Binder design against a Paraflavitalea Fic family protein

The site on this Fic family protein, from an unclassified Paraflavitalea, is a largely helical surface where aromatic and aliphatic side chains lie among charged and polar ones. A binder has to cover the nonpolar patches while accommodating the polar groups beside them. All structures and outcomes here are computed predictions, and none has been measured experimentally.

Target sequence: MAEMHAQLAQHIMPAHCLGKLRNQNMYVTTKDGRIEYVAASPFEISAEMDKFYADLERLLDAKMSISEAFYFASMVHLVFVKIHPWNDGNGRSARLLEKWFLAEKLGPQAWFLQSEKFYYLHHDTYYTNIRALGLEYPSLDYTKSFPFALMLPNSVLHSE

Starting design, a minibinder of 63 residues: MKTIKEIIKDLEMRLFFSKTEIKVVKKWGKEIYGEGNENLQIKIAKKRVKELKKLIKEAKKEL

Folding the sequences together gives this model.
């Protein structure tokens, strides 16, 4: 299962986003130890990542407008962090995957977007928007994802 | 701290992406959001579009 999953990931995801699948329950926490959200259980990870890779492959093949590419890039990021499939580096991988998706859709200039800086500067809002979907993975409500989805286009516009 | 022009720009960006959300959910809903949630997501986004249009109209009176 883990080996087959890694082979699928290598065909779809850029190598620098790959990590080692976790086999333990994991909480994402603030620096002071409060729980932001609970990641997918280790028993769910393989199935959730298979679905994620399948959805990602379809999105990569699809023709998209610029706004659709921004929307889906933000959703790719959000879904990945909620699954939290690696032992470490999930946030970094999600932010890189977001930019990679934009680059695939819009061209290599997307790599120069300051989205990572924006998420860092708005760290509390970032986790608030992720937490809005719910605490527990099986009961996530993606109808509440819009505030998160706005962060990526806001990082480009910087209207403050 | 925000100027009225900055507020309008923010509202217009929110309106634009709310319309984008409706479009993508209509085209991709079951595949992206899971079965059963696509109609609710569209309803929420359409309500947001209506409210944002009202707020933009009101904000432009302050220019």
């Amino acid at each position: 299962m883990a080996e087959m999953h890694a082979q699928l990931a290598q065909h779809i995801m850029p190598a620098h986003c790959l990590g080692k699948l976790r086999n333990q329950n994991m909480y994402v926490t603030t620096k002071d130890g409060r729980i932001e959200y609970v990641a997918a259980s280790p028993f769910e990870i393989s199935a959730e990542m298979d679905k994620f890779y399948a959805d990602l492959e379809r999105l990569l093949d699809a023709k998209m407008s610029i706004s659709e590419a921004f929307y889906f890039a933000s959703m790719v990021h959000l879904v990945f962090v909620k699954i939290h499939p690696w032992n470490d580096g999930n946030g970094r991988s999600a932010r890189l995957l977001e930019k990679w998706f934009l680059a695939e859709k819009l061209g290599p200039q997307a790599w120069f977007l300051q989205s990572e800086k924006f998420y860092y500067l708005h760290h509390d809002t970032y986790y608030t928007n992720i937490r809005a979907l719910g605490l527990e993975y099986p009961s996530l409500d993606y109808t509440k994802s819009f505030p998160f989805a706005l962060m990526l286009p806001n990082s480009v516009l910087h209207s403050e | 701290m925000k100027t009225i022009k900055e507020i309008i720009k923010d509202l217009e960006m929110r309106l634009f992406f709310s319309k984008t959300e409706i479009k993508v959910v209509k085209k991709w809903g079951k595949e992206i959001y899971g079965e059963g949630n696509e109609n609710l997501q569209i309803k929420i986004a359409k309500k947001r579009v209506k409210e944002l249009k009202k707020l933009i109209k009101e904000a432009k009176k302050e220019l």

The binder's first helix supplies most of the starting interface, and its second helix reaches target Thr143 and Phe146. Every substitution is in the binder, and each mutant is compared with the working design, the best one up to that point.

With glutamine in place of Met13, the modelled interface deteriorates. Methionine rests against target Leu150, Pro153 and Leu157, whereas the mutant cannot be placed reliably. An amide is probably a poor partner for this nonpolar patch.

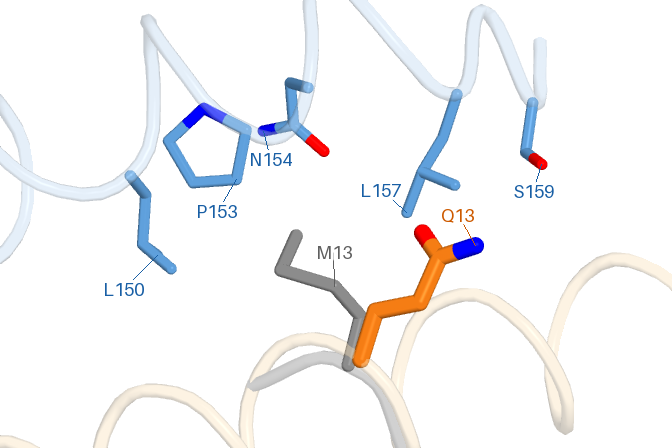
Glutamine in place of Met13 near target Leu150, Pro153 and Leu157, with the old side chain gray, the new one orange and target residues blue. Throughout, dashed lines are the polar contacts of just the one model drawn; only those that persist from model to model count as bonds in the text.

Tyrosine in place of Lys2, together with asparagine in place of Thr20, is predicted to be severely damaging. No dependable pose emerges. Lys2 has no consistent contact, while Thr20 hydrogen-bonds to target Ser67 and touches Glu68, making position 20 the likelier cause, though the pair cannot be separated.

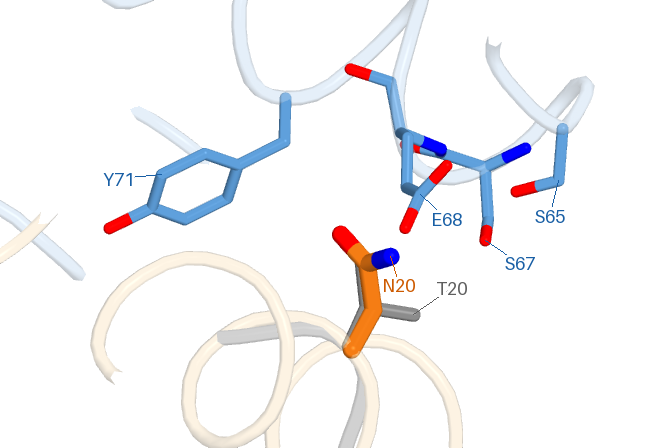
Asparagine in place of Thr20, overlaid on the earlier pose beside target Ser67 and Glu68.

Phenylalanine in place of Tyr33 improves the modelled interface greatly. The tyrosine hydrogen-bonds to target Tyr71. The phenylalanine instead settles among target Phe52, Asp55, Leu56, Leu59, Met75, Val76 and Val79, and its backbone hydrogen-bonds to Asp55. Losing the hydroxyl plausibly makes the ring easier to bury in this mostly hydrophobic pocket. This mutant becomes the working design.

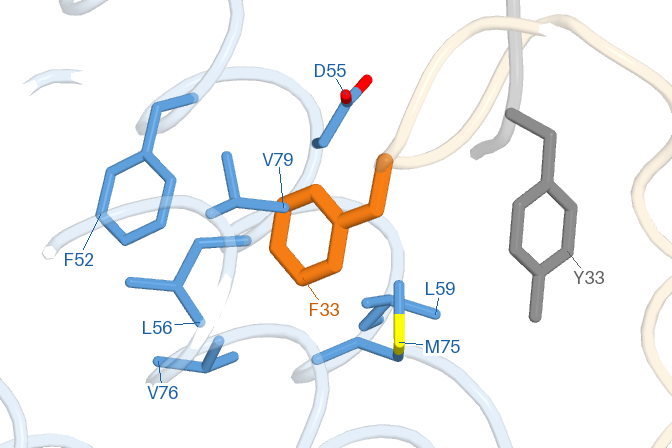
Phenylalanine in place of Tyr33, with target Phe52, Asp55, Leu59, Met75 and Val79.

Valine in place of Ile32 is predicted to be tolerated, with little change. The shorter side chain keeps target Asp55 and Leu59 but no longer reaches Phe72, a contact that appears dispensable here. Ile32 stays.

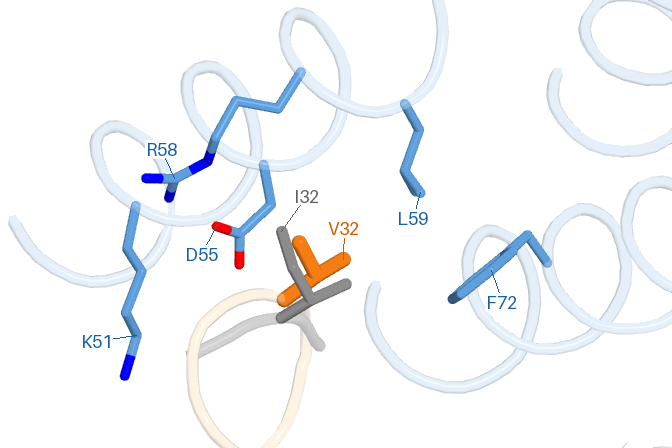
Valine in place of Ile32, with target Asp55, Leu59 and Phe72.

Tyrosine in place of Thr20 is far inferior by the score. The binder adopts another pose, in which position 20 leaves target Ser67 and Glu68 for Leu150, Pro153 and Leu157 and hydrogen-bonds to Asn154. The ring may be too large for the space threonine occupies.

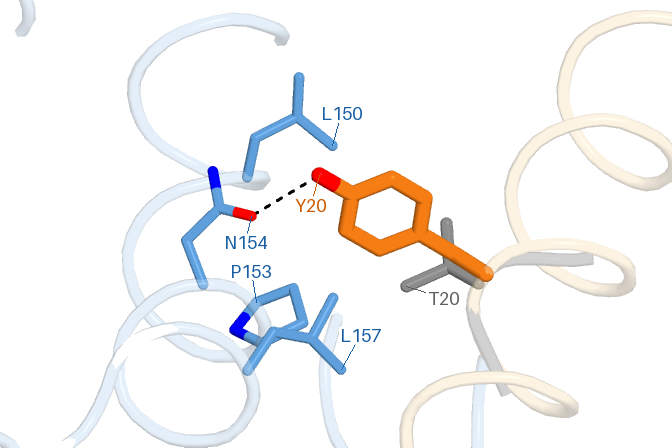
Tyrosine in place of Thr20, with target Leu150, Pro153, Asn154 and Leu157.

When threonine stands in place of both Arg14 and Val24, the modelled interface deteriorates sharply. Arg14 lies against target Leu150, and Val24 against Glu68, Tyr71 and Phe72, but the mutant's placement is uncertain. Either the shortening at position 14 or a hydroxyl beside the aromatic rings could be responsible.

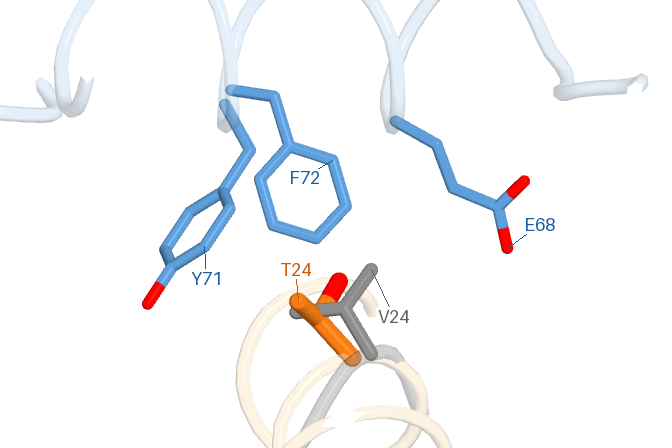
Threonine in place of Val24, overlaid on the earlier pose beside target Glu68, Tyr71 and Phe72.

Alanine in place of Val24 is predicted to be advantageous. It gives up target Glu68 and keeps Tyr71 and Phe72. Binder Phe17 exchanges target Ser67 for Tyr71 and Ala149, and binder Lys9 reaches target Leu157. A lone methyl group may let the helix seat more snugly, and alanine also favors helical structure. Ala24 joins the working design.

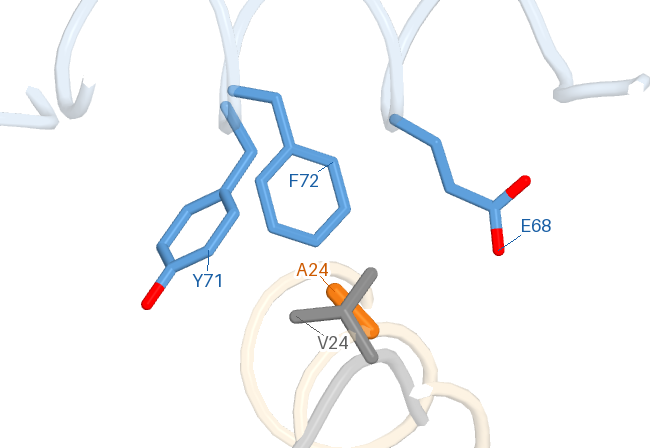
Alanine in place of Val24, with target Glu68, Tyr71 and Phe72.

Combining leucine in place of Glu21 with lysine in place of Phe33 gives a mutant far inferior by the score. It has no trustworthy pose. Glu21 had lain against target Tyr71 and Phe146, and Phe33 in the pocket around Met75. A charge is likely costly in that pocket, although the leucine may share the blame.

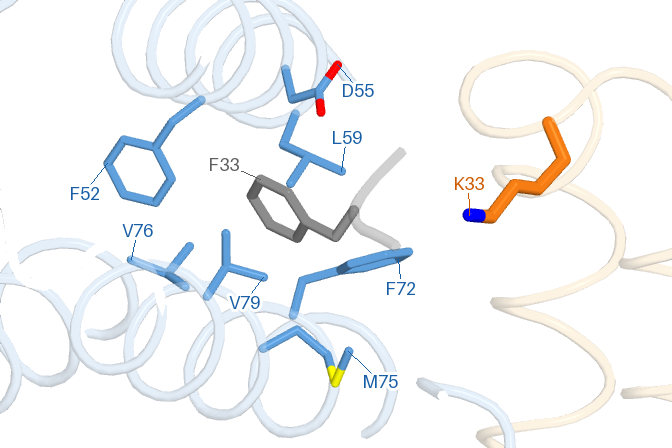
Lysine in place of Phe33, overlaid on the earlier pose among target Phe52, Leu59, Met75 and Val79.

The modelled interface is essentially unchanged by valine in place of Lys9 and serine in place of Asn37. Valine touches target Leu157 as lysine does, while serine only grazes Thr143, which asparagine contacts more fully. Both positions seem peripheral, and neither substitution is kept.

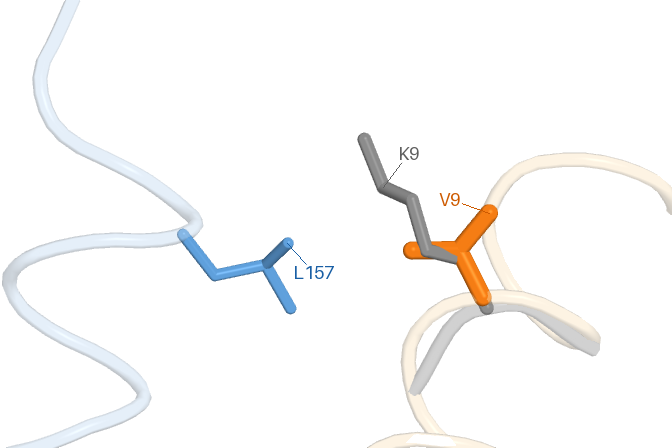
Valine in place of Lys9, beside target Leu157.

Isoleucine in place of Glu21, with tyrosine in place of Phe33, is predicted to be heavily damaging. The binder shifts, so that position 21 moves from target Tyr71 and Phe146 to Ser67, Phe70 and Pro153, and position 33 leaves its pocket for Ile66 and Leu106. This mutant alone cannot show which substitution drives the move.

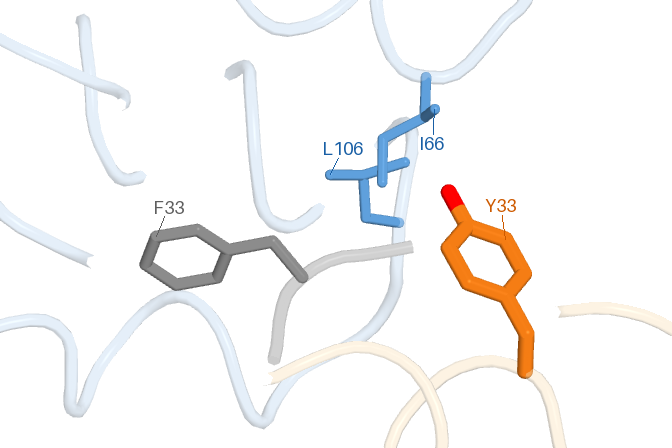
Tyrosine in place of Phe33, with target Ile66 and Leu106.

Tyrosine in place of Phe33, now with arginine in place of Glu35, is about level by the score. Tyrosine keeps target Met75 and Val79, touches Tyr142 and hydrogen-bonds to Tyr71. Glu35 only brushes the target, whereas arginine forms a salt bridge with target Glu48 but sits near the like charge of Lys51. Arginine may offset a cost of tyrosine, or tyrosine may cost little in this background. Its tolerance here casts suspicion on isoleucine in the previous mutant. The working design is unchanged.

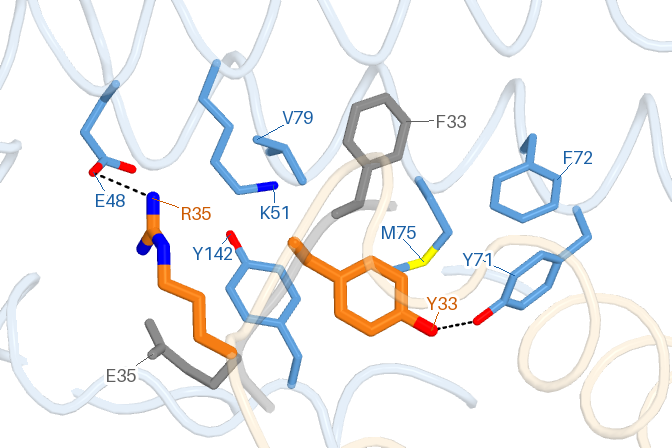
Tyrosine in place of Phe33 and arginine in place of Glu35, with target Glu48, Lys51, Tyr71 and Met75.

Tryptophan in place of Met13 plus glutamine in place of Glu21 makes the modelled interface deteriorate markedly. Tryptophan keeps target Pro153 and Leu157 and adds a hydrogen bond to Asn154, while glutamine keeps Tyr71 but loses Phe146. Binder Asp10 and Gln41 lose their hydrogen bonds to target His158 and Tyr71. These changes do not clearly explain so large a drop.

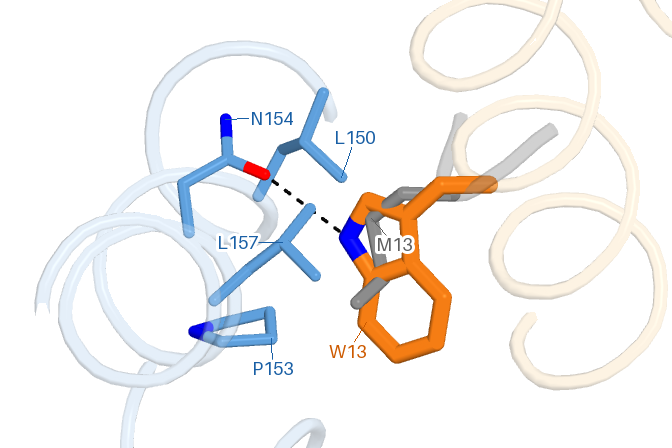
Tryptophan in place of Met13, with target Pro153, Asn154 and Leu157.

Phenylalanine in place of Met13 is predicted to be tolerated, without a clear gain. The ring adds target Leu150 to methionine's contacts with Pro153 and Leu157, while binder Lys9 and Asp10 lose theirs. Taken with the glutamine result, this suggests that nonpolar character matters more here than exact shape. Met13 is retained.

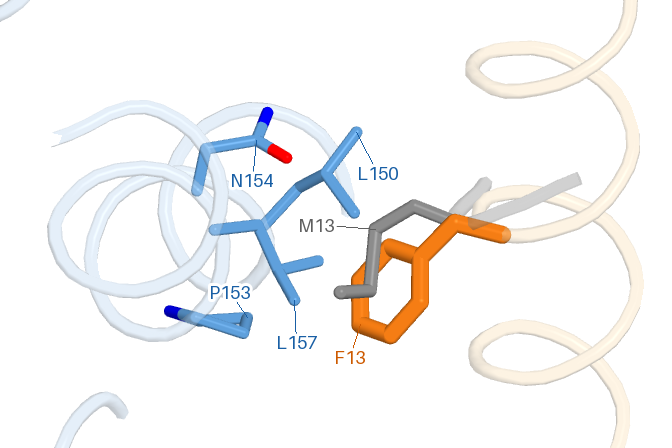
Phenylalanine in place of Met13, with target Leu150, Pro153 and Leu157.

A mutant with phenylalanine in place of Thr20 and valine in place of Ala24 is much inferior by the score. In its altered pose, position 20 trades target Ser67 and Glu68 for Phe70, Pro153, Val156 and Leu157, and position 24 trades Tyr71 and Phe72 for Ile66 and Phe70. Valine was compatible with the original pose, so the ring probably causes the displacement.

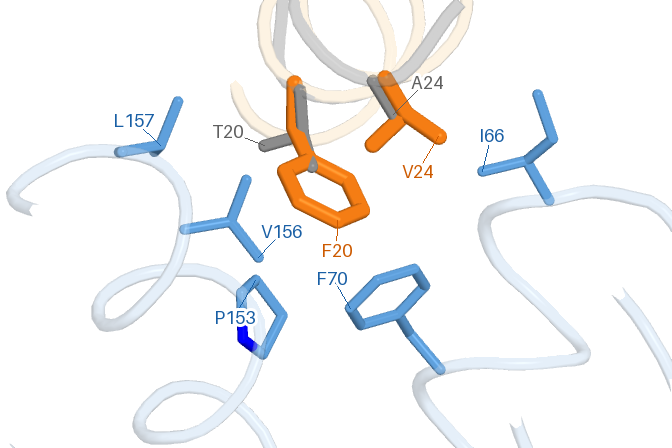
Phenylalanine in place of Thr20 and valine in place of Ala24, with target Ile66, Phe70, Pro153 and Leu157.

Lysine in place of Ile32 and threonine in place of Asn37 are together predicted to be damaging. Lysine gives up isoleucine's packing against target Arg58, Leu59 and Phe72, touching Val79 and forming a salt bridge with Glu48 and hydrogen bonds to Tyr137 and, through its backbone, Asp55. Threonine scarcely reaches target Thr143. The new polar contacts may not repay the lost packing, though neither substitution is tested alone.

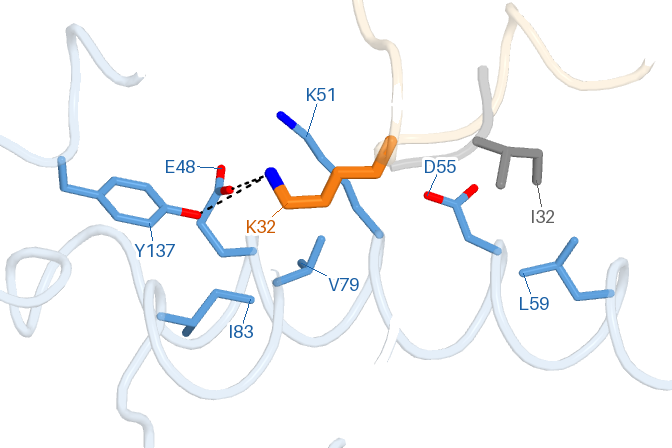
Lysine in place of Ile32, with target Glu48, Asp55, Val79 and Tyr137.

With threonine in place of Ser18, the modelled interface deteriorates drastically. Serine sits against target Phe146, and the mutant finds no reliable pose. The added methyl may crowd that ring or strain the helix, but the contacts leave the cause open.

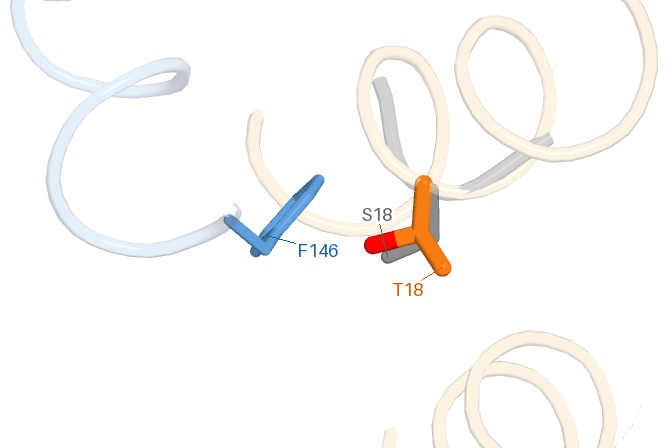
Threonine in place of Ser18, overlaid on the earlier pose beside target Phe146.

Leucine in place of Thr20 is predicted to be very damaging. Its pose is undetermined, and leucine has no hydroxyl to offer target Ser67. Every replacement tried here is larger than threonine, so both size and hydrogen-bond geometry may matter.

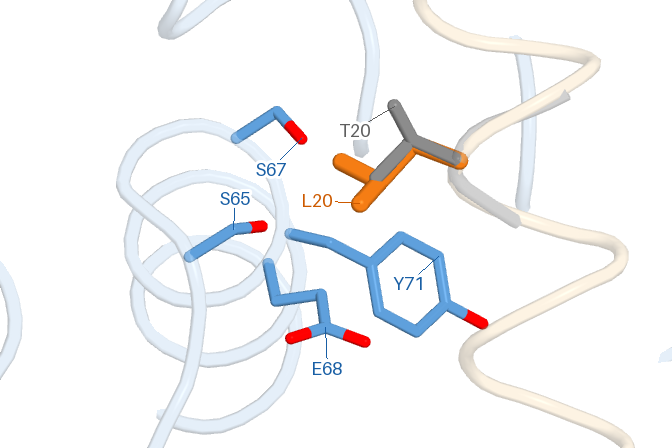
Leucine in place of Thr20, overlaid on the earlier pose beside target Ser67 and Glu68.

Glutamate in place of Asp10, with methionine in place of Gln41, is superior by the score. Position 10 loses its hydrogen bond to target His158 and has no lasting contact. Position 41 loses its hydrogen bond to target Tyr71 but keeps Thr143 and adds Tyr142. Binder Val25 and Lys27 also gain contacts with target Tyr71 and Glu68, respectively. Methionine's packing could explain the gain, as could glutamate's greater helix preference. Both are carried forward.

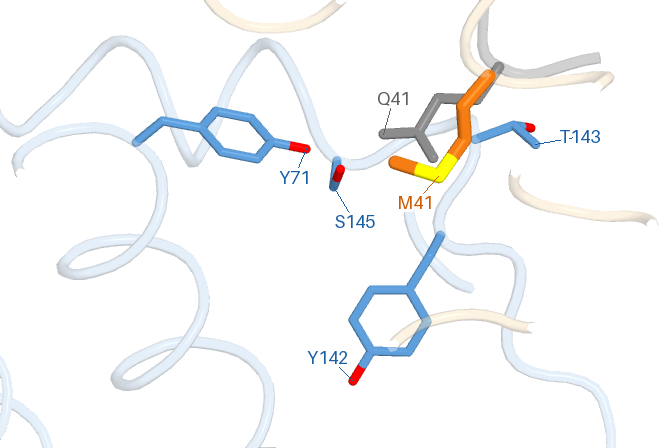
Methionine in place of Gln41, with target Tyr71, Tyr142 and Thr143.

That mutant is the best design overall, carrying Glu10, Ala24, Phe33 and Met41. Its modelled interface is confidently placed and greatly improved over the start. Its Phe33 lies against target Met75 and Tyr142, so the ring's deeper burial in earlier models is not a constant feature.

Final design: MKTIKEIIKELEMRLFFSKTEIKAVKKWGKEIFGEGNENLMIKIAKKRVKELKKLIKEAKKEL

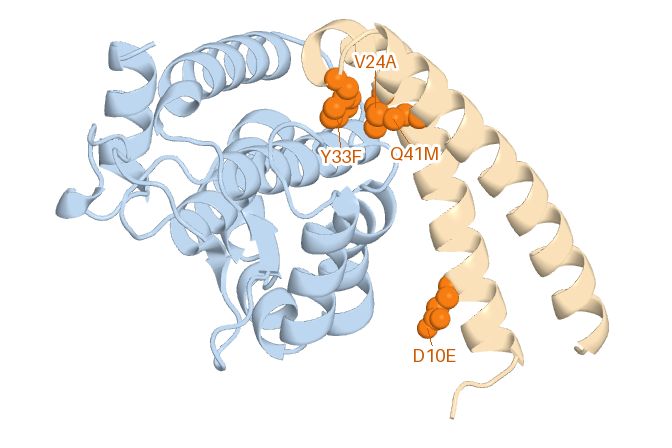
The final complex, with the target pale blue, the binder pale orange and side chains that differ from the start as orange spheres.

For this target, the predictions favor a helix that combines nonpolar packing with a few small side chains. Binder position 13 suits methionine or phenylalanine against target Pro153 and Leu157. Binder Phe17 and Trp28, never varied, cover the patches around target Phe70 and Leu59. Position 33 favors phenylalanine near target Met75, position 32 accepts isoleucine or valine beside Leu59, and methionine fits at position 41 by Tyr142. The favored small residues are serine at 18 against target Phe146, threonine at 20 bonded to Ser67, and alanine at 24 against Tyr71 and Phe72.

The predictions argue against enlarging positions 18 or 20 and against glutamine at 13. More tentatively, since these changes come only in pairs, they discourage lysine at 32 or 33 and any replacement of Glu21. An added hydrogen bond or salt bridge does not by itself signal a better design.